Mutating a nanobody against a VRR-NUC domain-containing protein

The starting design was a 119-residue nanobody with no reliably predicted position on its target, a VRR-NUC domain-containing protein from Pseudomonadota. All structures and binding outcomes described here were computed, not measured.

Target sequence: MRESKIEAYLVQRVKALGGEVRKVKWIGRNSAPDRIVMLPDNTFWAELKATGEKPTAAQIREHKRMRDMGQRVEVIDSIERIEELLG

Starting nanobody: QVQLQESGGGLVQAGGSLRLSCAASGSISDDINLGWYRQAPGKLRELVAAIAFLGRPTYADSVKGRFTISRDNAKNTVYLQMNSLKAEDTAVYYCNALYIENDEEYDYWGQGTQVTVSS

A model of the two together, with the target as the first chain:
């Protein structure tokens, strides 16, 4: 499944739950997660991938830096993973 | 660019039924996600029903068992069958289409159709 389909599913599901979701880019820096998902008591950064694809080495390093600062970063490559994350 | 046109709203007695239609036109991805939202005066817009590109429906708790969302991909149309209507269903109903193409999010809304449920 293409990344864009998985991303659009995430956006629709978060909005259907009354949440907010925004596309993310760092300015002057690479490897930002694709989105931030904001729900009451369920906020996380989302890295979207096509089915079975993995983050790049640069993305893995950035995600670790973010997690070390207490951020929740989720790698999502399936519709099923989205449903697990949103409950 | 996608244009959305709602139809099928109107005045109906409590306990009655209506079927809303939303025709999508313009440049459409096969994988659009479609939904219905509603807004009563003085209230926030709320989800009524959504149907993803895989055909999996989601409903607000207040309409479960009474409303059914469906889509006809051949006609690029989404439907909302509303049964057992109640006064609290009175609102403007908006069609929504959402998809992502070329790393851009497209989030289109129709102009709305009024549904009024009288007792």
């Amino acid at each position: 499944m293409r990344e864009s389909k998985i991303e659009a599913y995430l956006v629709q599901r978060v909005k259907a739950l009354g949440g907010e979701v925004r596309k993310v880019k760092w300015i002057g820096r690479n490897s930002a997660p694709d989105r931030i998902v904001m729900l009451p008591d369920n906020t996380f950064w989302a890295e979207l991938k096509a089915t079975g694809e993995k983050p790049t080495a640069a993305q893995i390093r950035e995600h670790k830096r973010m997690r070390d600062m207490g951020q929740r970063v989720e790698v999502i490559d399936s519709i099923e993973r989205i449903e697990e994350l949103l409950g | 660019q996608v244009q959305l046109q709602e139809s099928g709203g109107g005045l109906v007695q409590a306990g009655g039924s209506l079927r809303l239609s939303c025709a999508a036109s313009g440049s459409i991805s096969d994988d659009i996600n479609l939904g219905w939202y509603r807004q009563a005066p003085g209230k926030l817009r709320e989800l009524v029903a959504a149907i993803a590109f895989l055909g999996r429906p989601t409903y607000a708790d207040s309409v479960k068992g009474r409303f059914t969302i469906s889509r006809d991909n051949a006609k690029n149309t989404v439907y909302l069958q509303m049964n057992s209507l109640k006064a609290e269903d009175t609102a403007v109903y908006y069609c929504n289409a959402l998809y992502i193409e070329n790393d851009e999010e497209y989030d289109y809304w129709g102009q709305g159709t009024q549904v009024t449920v009288s007792s």

Residues are numbered sequentially along each chain, not by an antibody scheme. Each round mutated the parent, meaning the best nanobody up to that point.

Round 1 made D103G in CDR3 and was predicted to be neutral. The nanobody had no settled placement with or without the acidic side chain, and the starting design remained the parent.

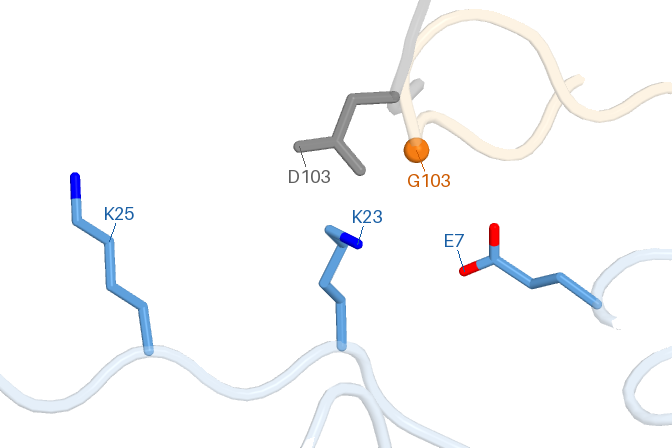
D103G is shown with target E7, K23 and K25, with the old side chain in gray, the new one in orange and target residues in blue. In every panel, a dashed line is a polar contact in that particular model; some don't hold up in repeat predictions, and the text doesn't count them.

In round 2, G35F in CDR1 left predicted binding about the same. Adding an aromatic ring did not resolve where the nanobody sat, and the mutation was not kept.

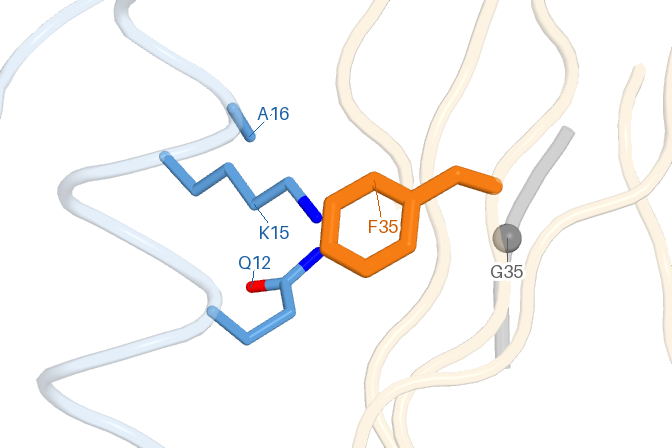
G35F is shown with target Q12, K15 and A16.

Round 3 combined R56E in CDR2 with L98T in CDR3, and the variant was predicted to bind worse. One mutation reversed a charge and the other made a hydrophobic side chain smaller and more polar. Their effects could not be separated, and there were no dependable contacts to interpret.

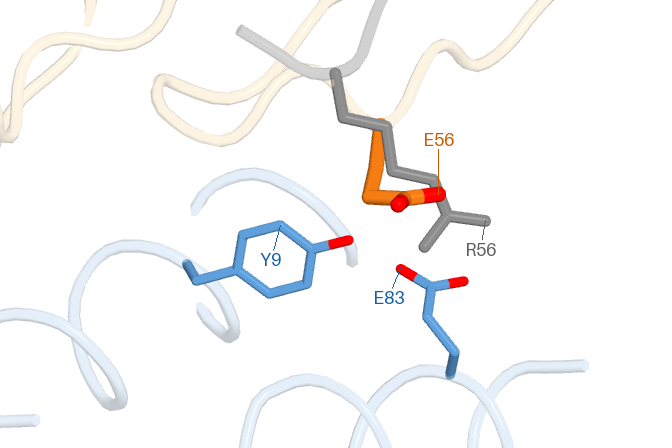
R56E is shown with target Y9 and E83.

Round 4 paired F53P in CDR2 with I100V in CDR3 and was predicted to be deleterious. Both mutations reduced hydrophobic bulk, and proline also constrains the backbone, but with neither design firmly placed the cause stayed unclear.

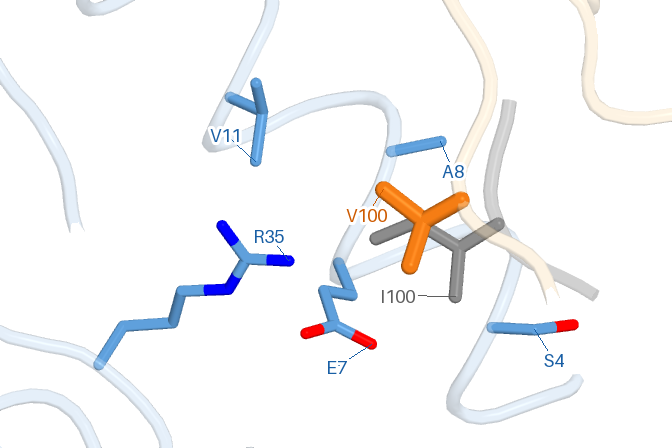
I100V is shown with target S4, E7, A8, V11 and R35.

With D31G in CDR1, the round 5 variant was predicted to bind better and became the parent. A defined binding mode now appeared, although G31 itself only grazed target K5. So slight a contact hardly explains the gain; removing the aspartate or freeing the backbone may have let the loop settle.

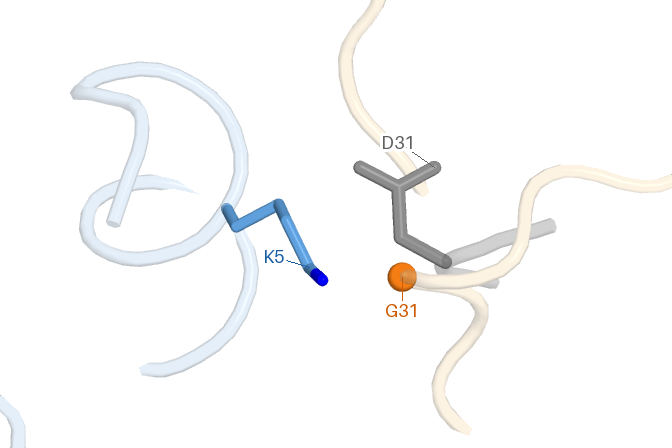
D31G is shown with target K5.

Round 6 introduced N33K in CDR1 and D103N in CDR3, which together were predicted to destabilize the complex greatly. In the parent, N33 rested against target Q12, while D103 formed a salt bridge with target K23 despite lying near the like-charged target E7. The variant could no longer be placed reliably. A long cationic side chain beside Q12, the missing salt bridge, or both could have been responsible.

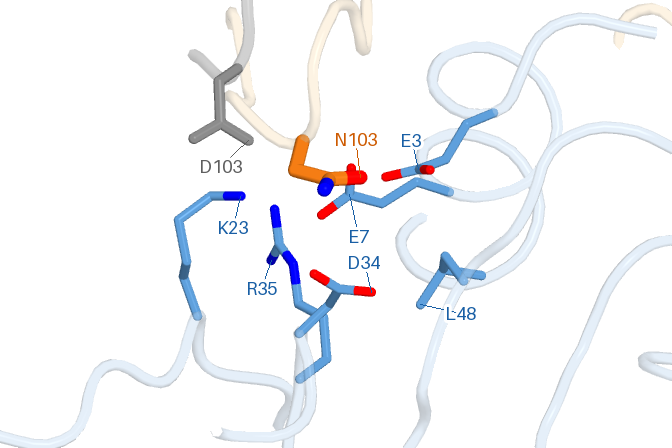
D103N is overlaid on the parent's pose, with target E7, K23, D34 and R35 among the residues drawn.

Round 7 returned to D103G, which this time was predicted to bind more weakly. Glycine could not pair with target K23, and the placement became uncertain, suggesting that the salt bridge outweighed any repulsion from target E7. The same mutation had probably been neutral in round 1 because there was no established interface to lose.

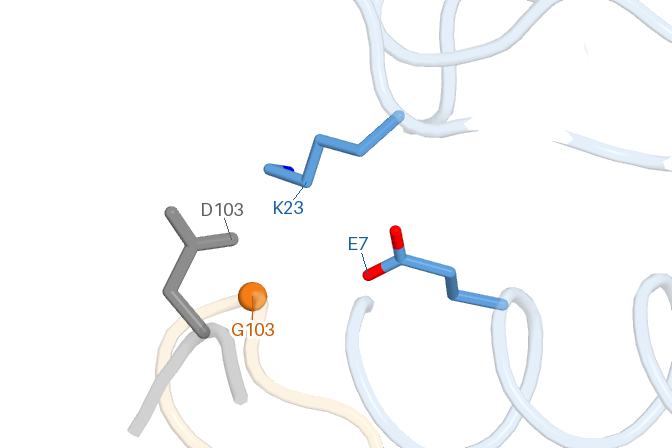
D103G is shown with target E7 and K23.

In round 8, the G31E variant was predicted to bind far worse. The light touch of G31 on target K5 gave way to an undefined binding mode. Both acidic residues tried here fared worse than glycine despite the nearby lysine, which suggests that small size or flexibility mattered more than a complementary charge.

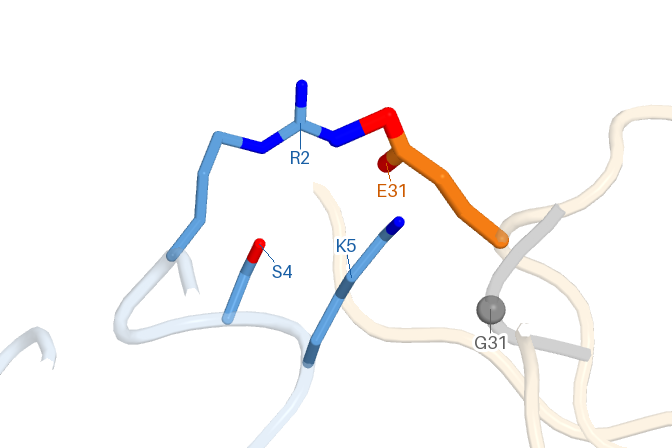
G31E is shown with target R2, S4 and K5.

Round 9 joined F53A in CDR2 to D107W in CDR3, a pair predicted to be strongly deleterious. F53 had lain against target M1, K5, Y9 and I79, and D107 had formed a salt bridge with target K15. The variant had no dependable placement. Losing either the broad aromatic contact or the charge pair could account for this, but neither mutation was tried alone.

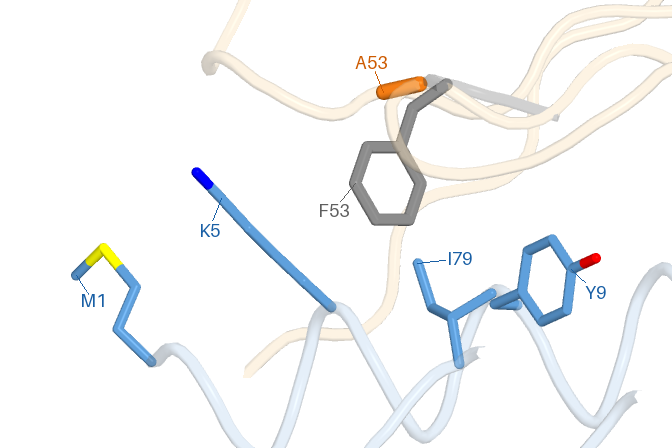
F53A is shown with target M1, K5, Y9 and I79.

R56I in CDR2, tested in round 10, was predicted to stabilize the complex and was carried forward with D31G. R56 had leaned on target E83 and formed a salt bridge with it, whereas I56 only brushed target Y9 and I79. That charge pair was evidently dispensable. A compact nonpolar residue may suit the neighboring hydrophobic patch better than a long, flexible arginine.

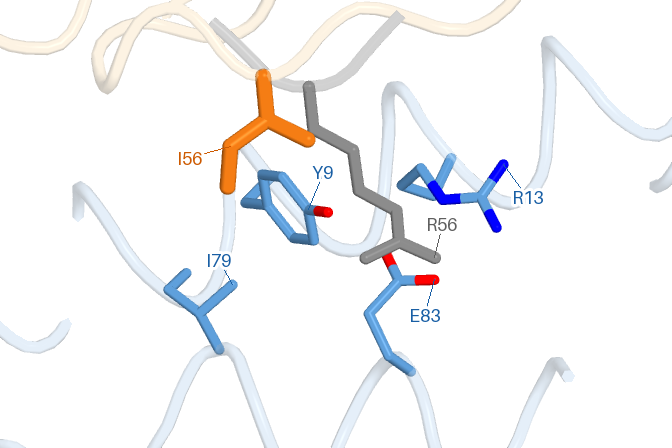
R56I is shown with target Y9, R13, I79 and E83.

Round 11 added A52T in CDR2, and this design, predicted to bind more tightly, became the parent. A52 had contacted target Y9, while T52 reached both Y9 and R13. Elsewhere, nanobody I51 gained a backbone hydrogen bond to target Q12, and nanobody L54 and T58 came to rest on target I79 and A16, respectively. The slightly larger side chain may have seated CDR2 more fully along the target helix.

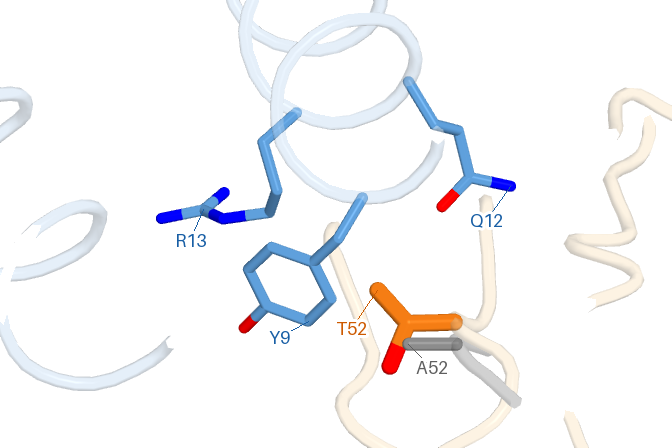
A52T is shown with target Y9, Q12 and R13.

Round 12 tested N33K alone, and the variant was predicted to bind much more weakly. N33 had sat against target Q12, but with lysine there the binding mode was lost. Its length, or its positive charge near an already basic helix, may have been the obstacle. This mutation could thus have contributed in round 6, although the parent differed.

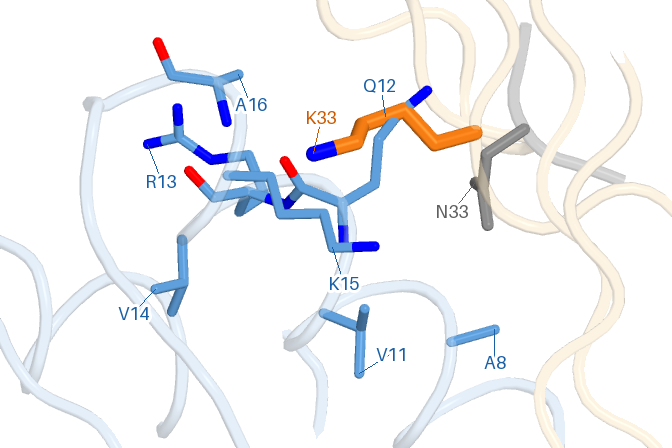
N33K is overlaid on the parent's pose, with target A8, V11, Q12, R13 and K15 among the residues drawn.

In round 13, T58I in CDR2 was predicted to destabilize the complex. T58 had hydrogen-bonded to target R13 and touched target A16. Isoleucine contacted both but lacked the hydroxyl for that bond. The backbone hydrogen bonds of nanobody L34 and I51 with target Q12 also disappeared, as did the contact of T52 with target R13, so the added bulk may have displaced neighboring residues.

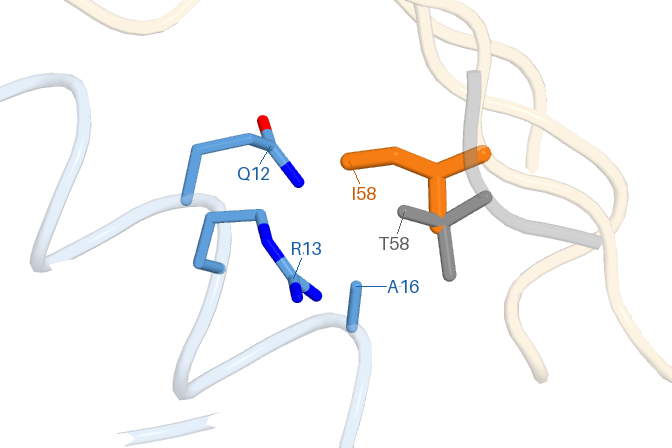
T58I is shown with target Q12, R13 and A16.

Round 14 made D30N in CDR1 and was predicted to be highly deleterious. D30 had formed salt bridges with target R2 and K5 while lying against K5, whereas N30 scarcely reached that lysine. Because aspartate and asparagine are nearly the same size, the lost charge is the likely cause.

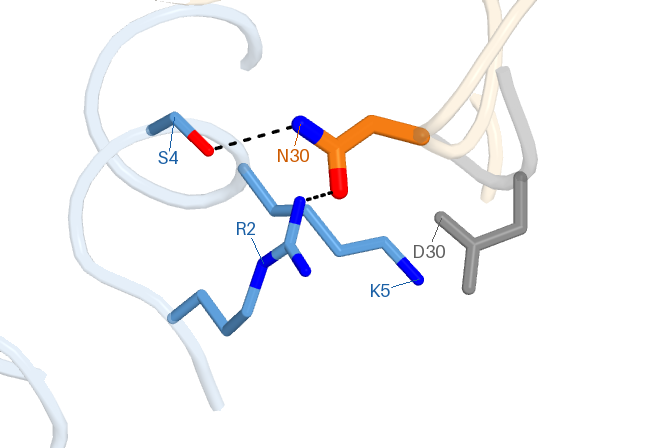
D30N is shown with target R2, S4 and K5.

The D30E variant of round 15 was predicted to bind worse. Glutamate kept the salt bridge with target K5 but lost the close packing there and the bridge to target R2. The penalty was smaller than for asparagine, suggesting that charge mattered most and that the shorter aspartate positioned it better.

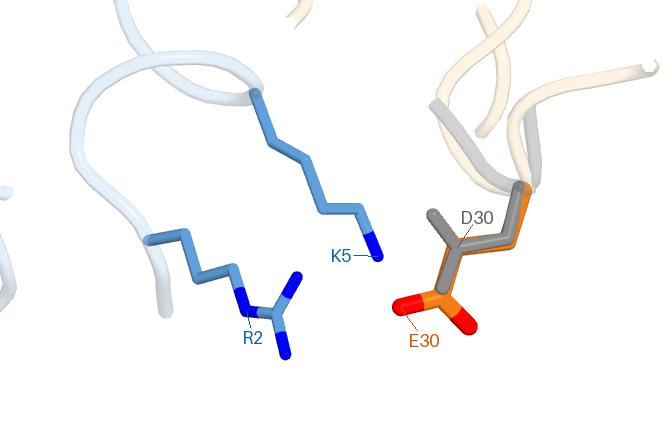
D30E is shown with target R2 and K5.

Round 16 combined L54E in CDR2 with L98F in CDR3; the pair was predicted to be beneficial and was kept. Position 54 exchanged a hydrophobic contact with target I79 for a salt bridge with target K5. F98 retained the leucine's contacts with target A8 and V11 and extended to Q12. The nanobody also shifted: D30 gained a backbone hydrogen bond with target K5, N33 went from packing against target Q12 to hydrogen bonding with it, and framework L47 reached Q12 too. Nanobody L34 and I51 lost their backbone bonds to Q12, which were therefore apparently not essential. The gain could have come from either mutation or both.

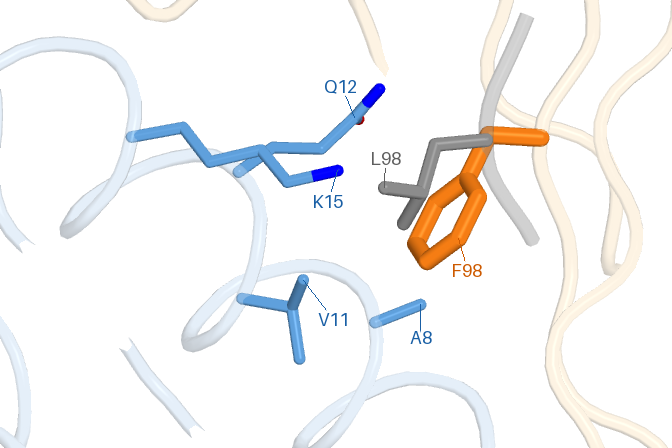
L98F is shown with target A8, V11, Q12 and K15.

The round 16 design was the best overall, carrying D31G, A52T, L54E, R56I and L98F. It was predicted to bind far better than the starting nanobody, through a confidently modelled interface.

Final nanobody: QVQLQESGGGLVQAGGSLRLSCAASGSISDGINLGWYRQAPGKLRELVAAITFEGIPTYADSVKGRFTISRDNAKNTVYLQMNSLKAEDTAVYYCNAFYIENDEEYDYWGQGTQVTVSS

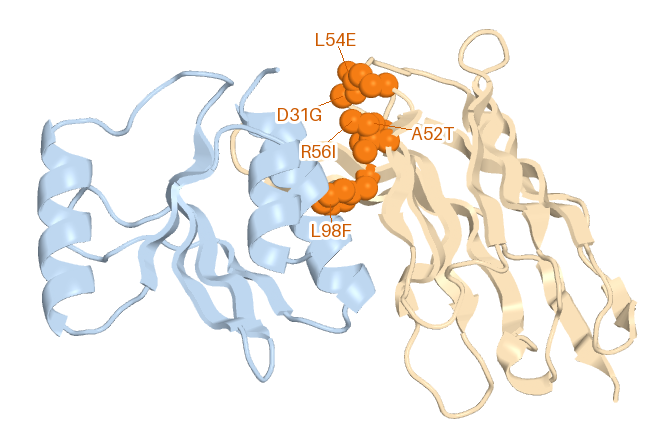
The final complex is shown with the target in pale blue, the nanobody in pale orange and the side chains that differ from the start as orange spheres.

Overall, the predictions favor a binder that covers the target helix from S4 to A16 and offers acidic side chains to the basic residues on and around it. In the final model, nanobody D30, E54, D103 and E105 paired with target R2, K5, K23 and R35, respectively. Hydrophobic nanobody residues supplied much of the packing: I100 on target S4, E7 and A8; F98 on A8, V11 and Q12; L47 on Q12, K15 and A16; and I56 on Y9 and I79. Nanobody K64 remained near target R13, a like-charge pairing whose cost was not tested.

The predictions also favor small residues at several nanobody positions: glycine at 31, asparagine at 33 facing target Q12, and threonine at 52 and 58. They disfavor neutralizing or lengthening D30, an acidic residue at 31, lysine at 33, isoleucine at 58, and removing the D103 side chain once it has paired with target K23.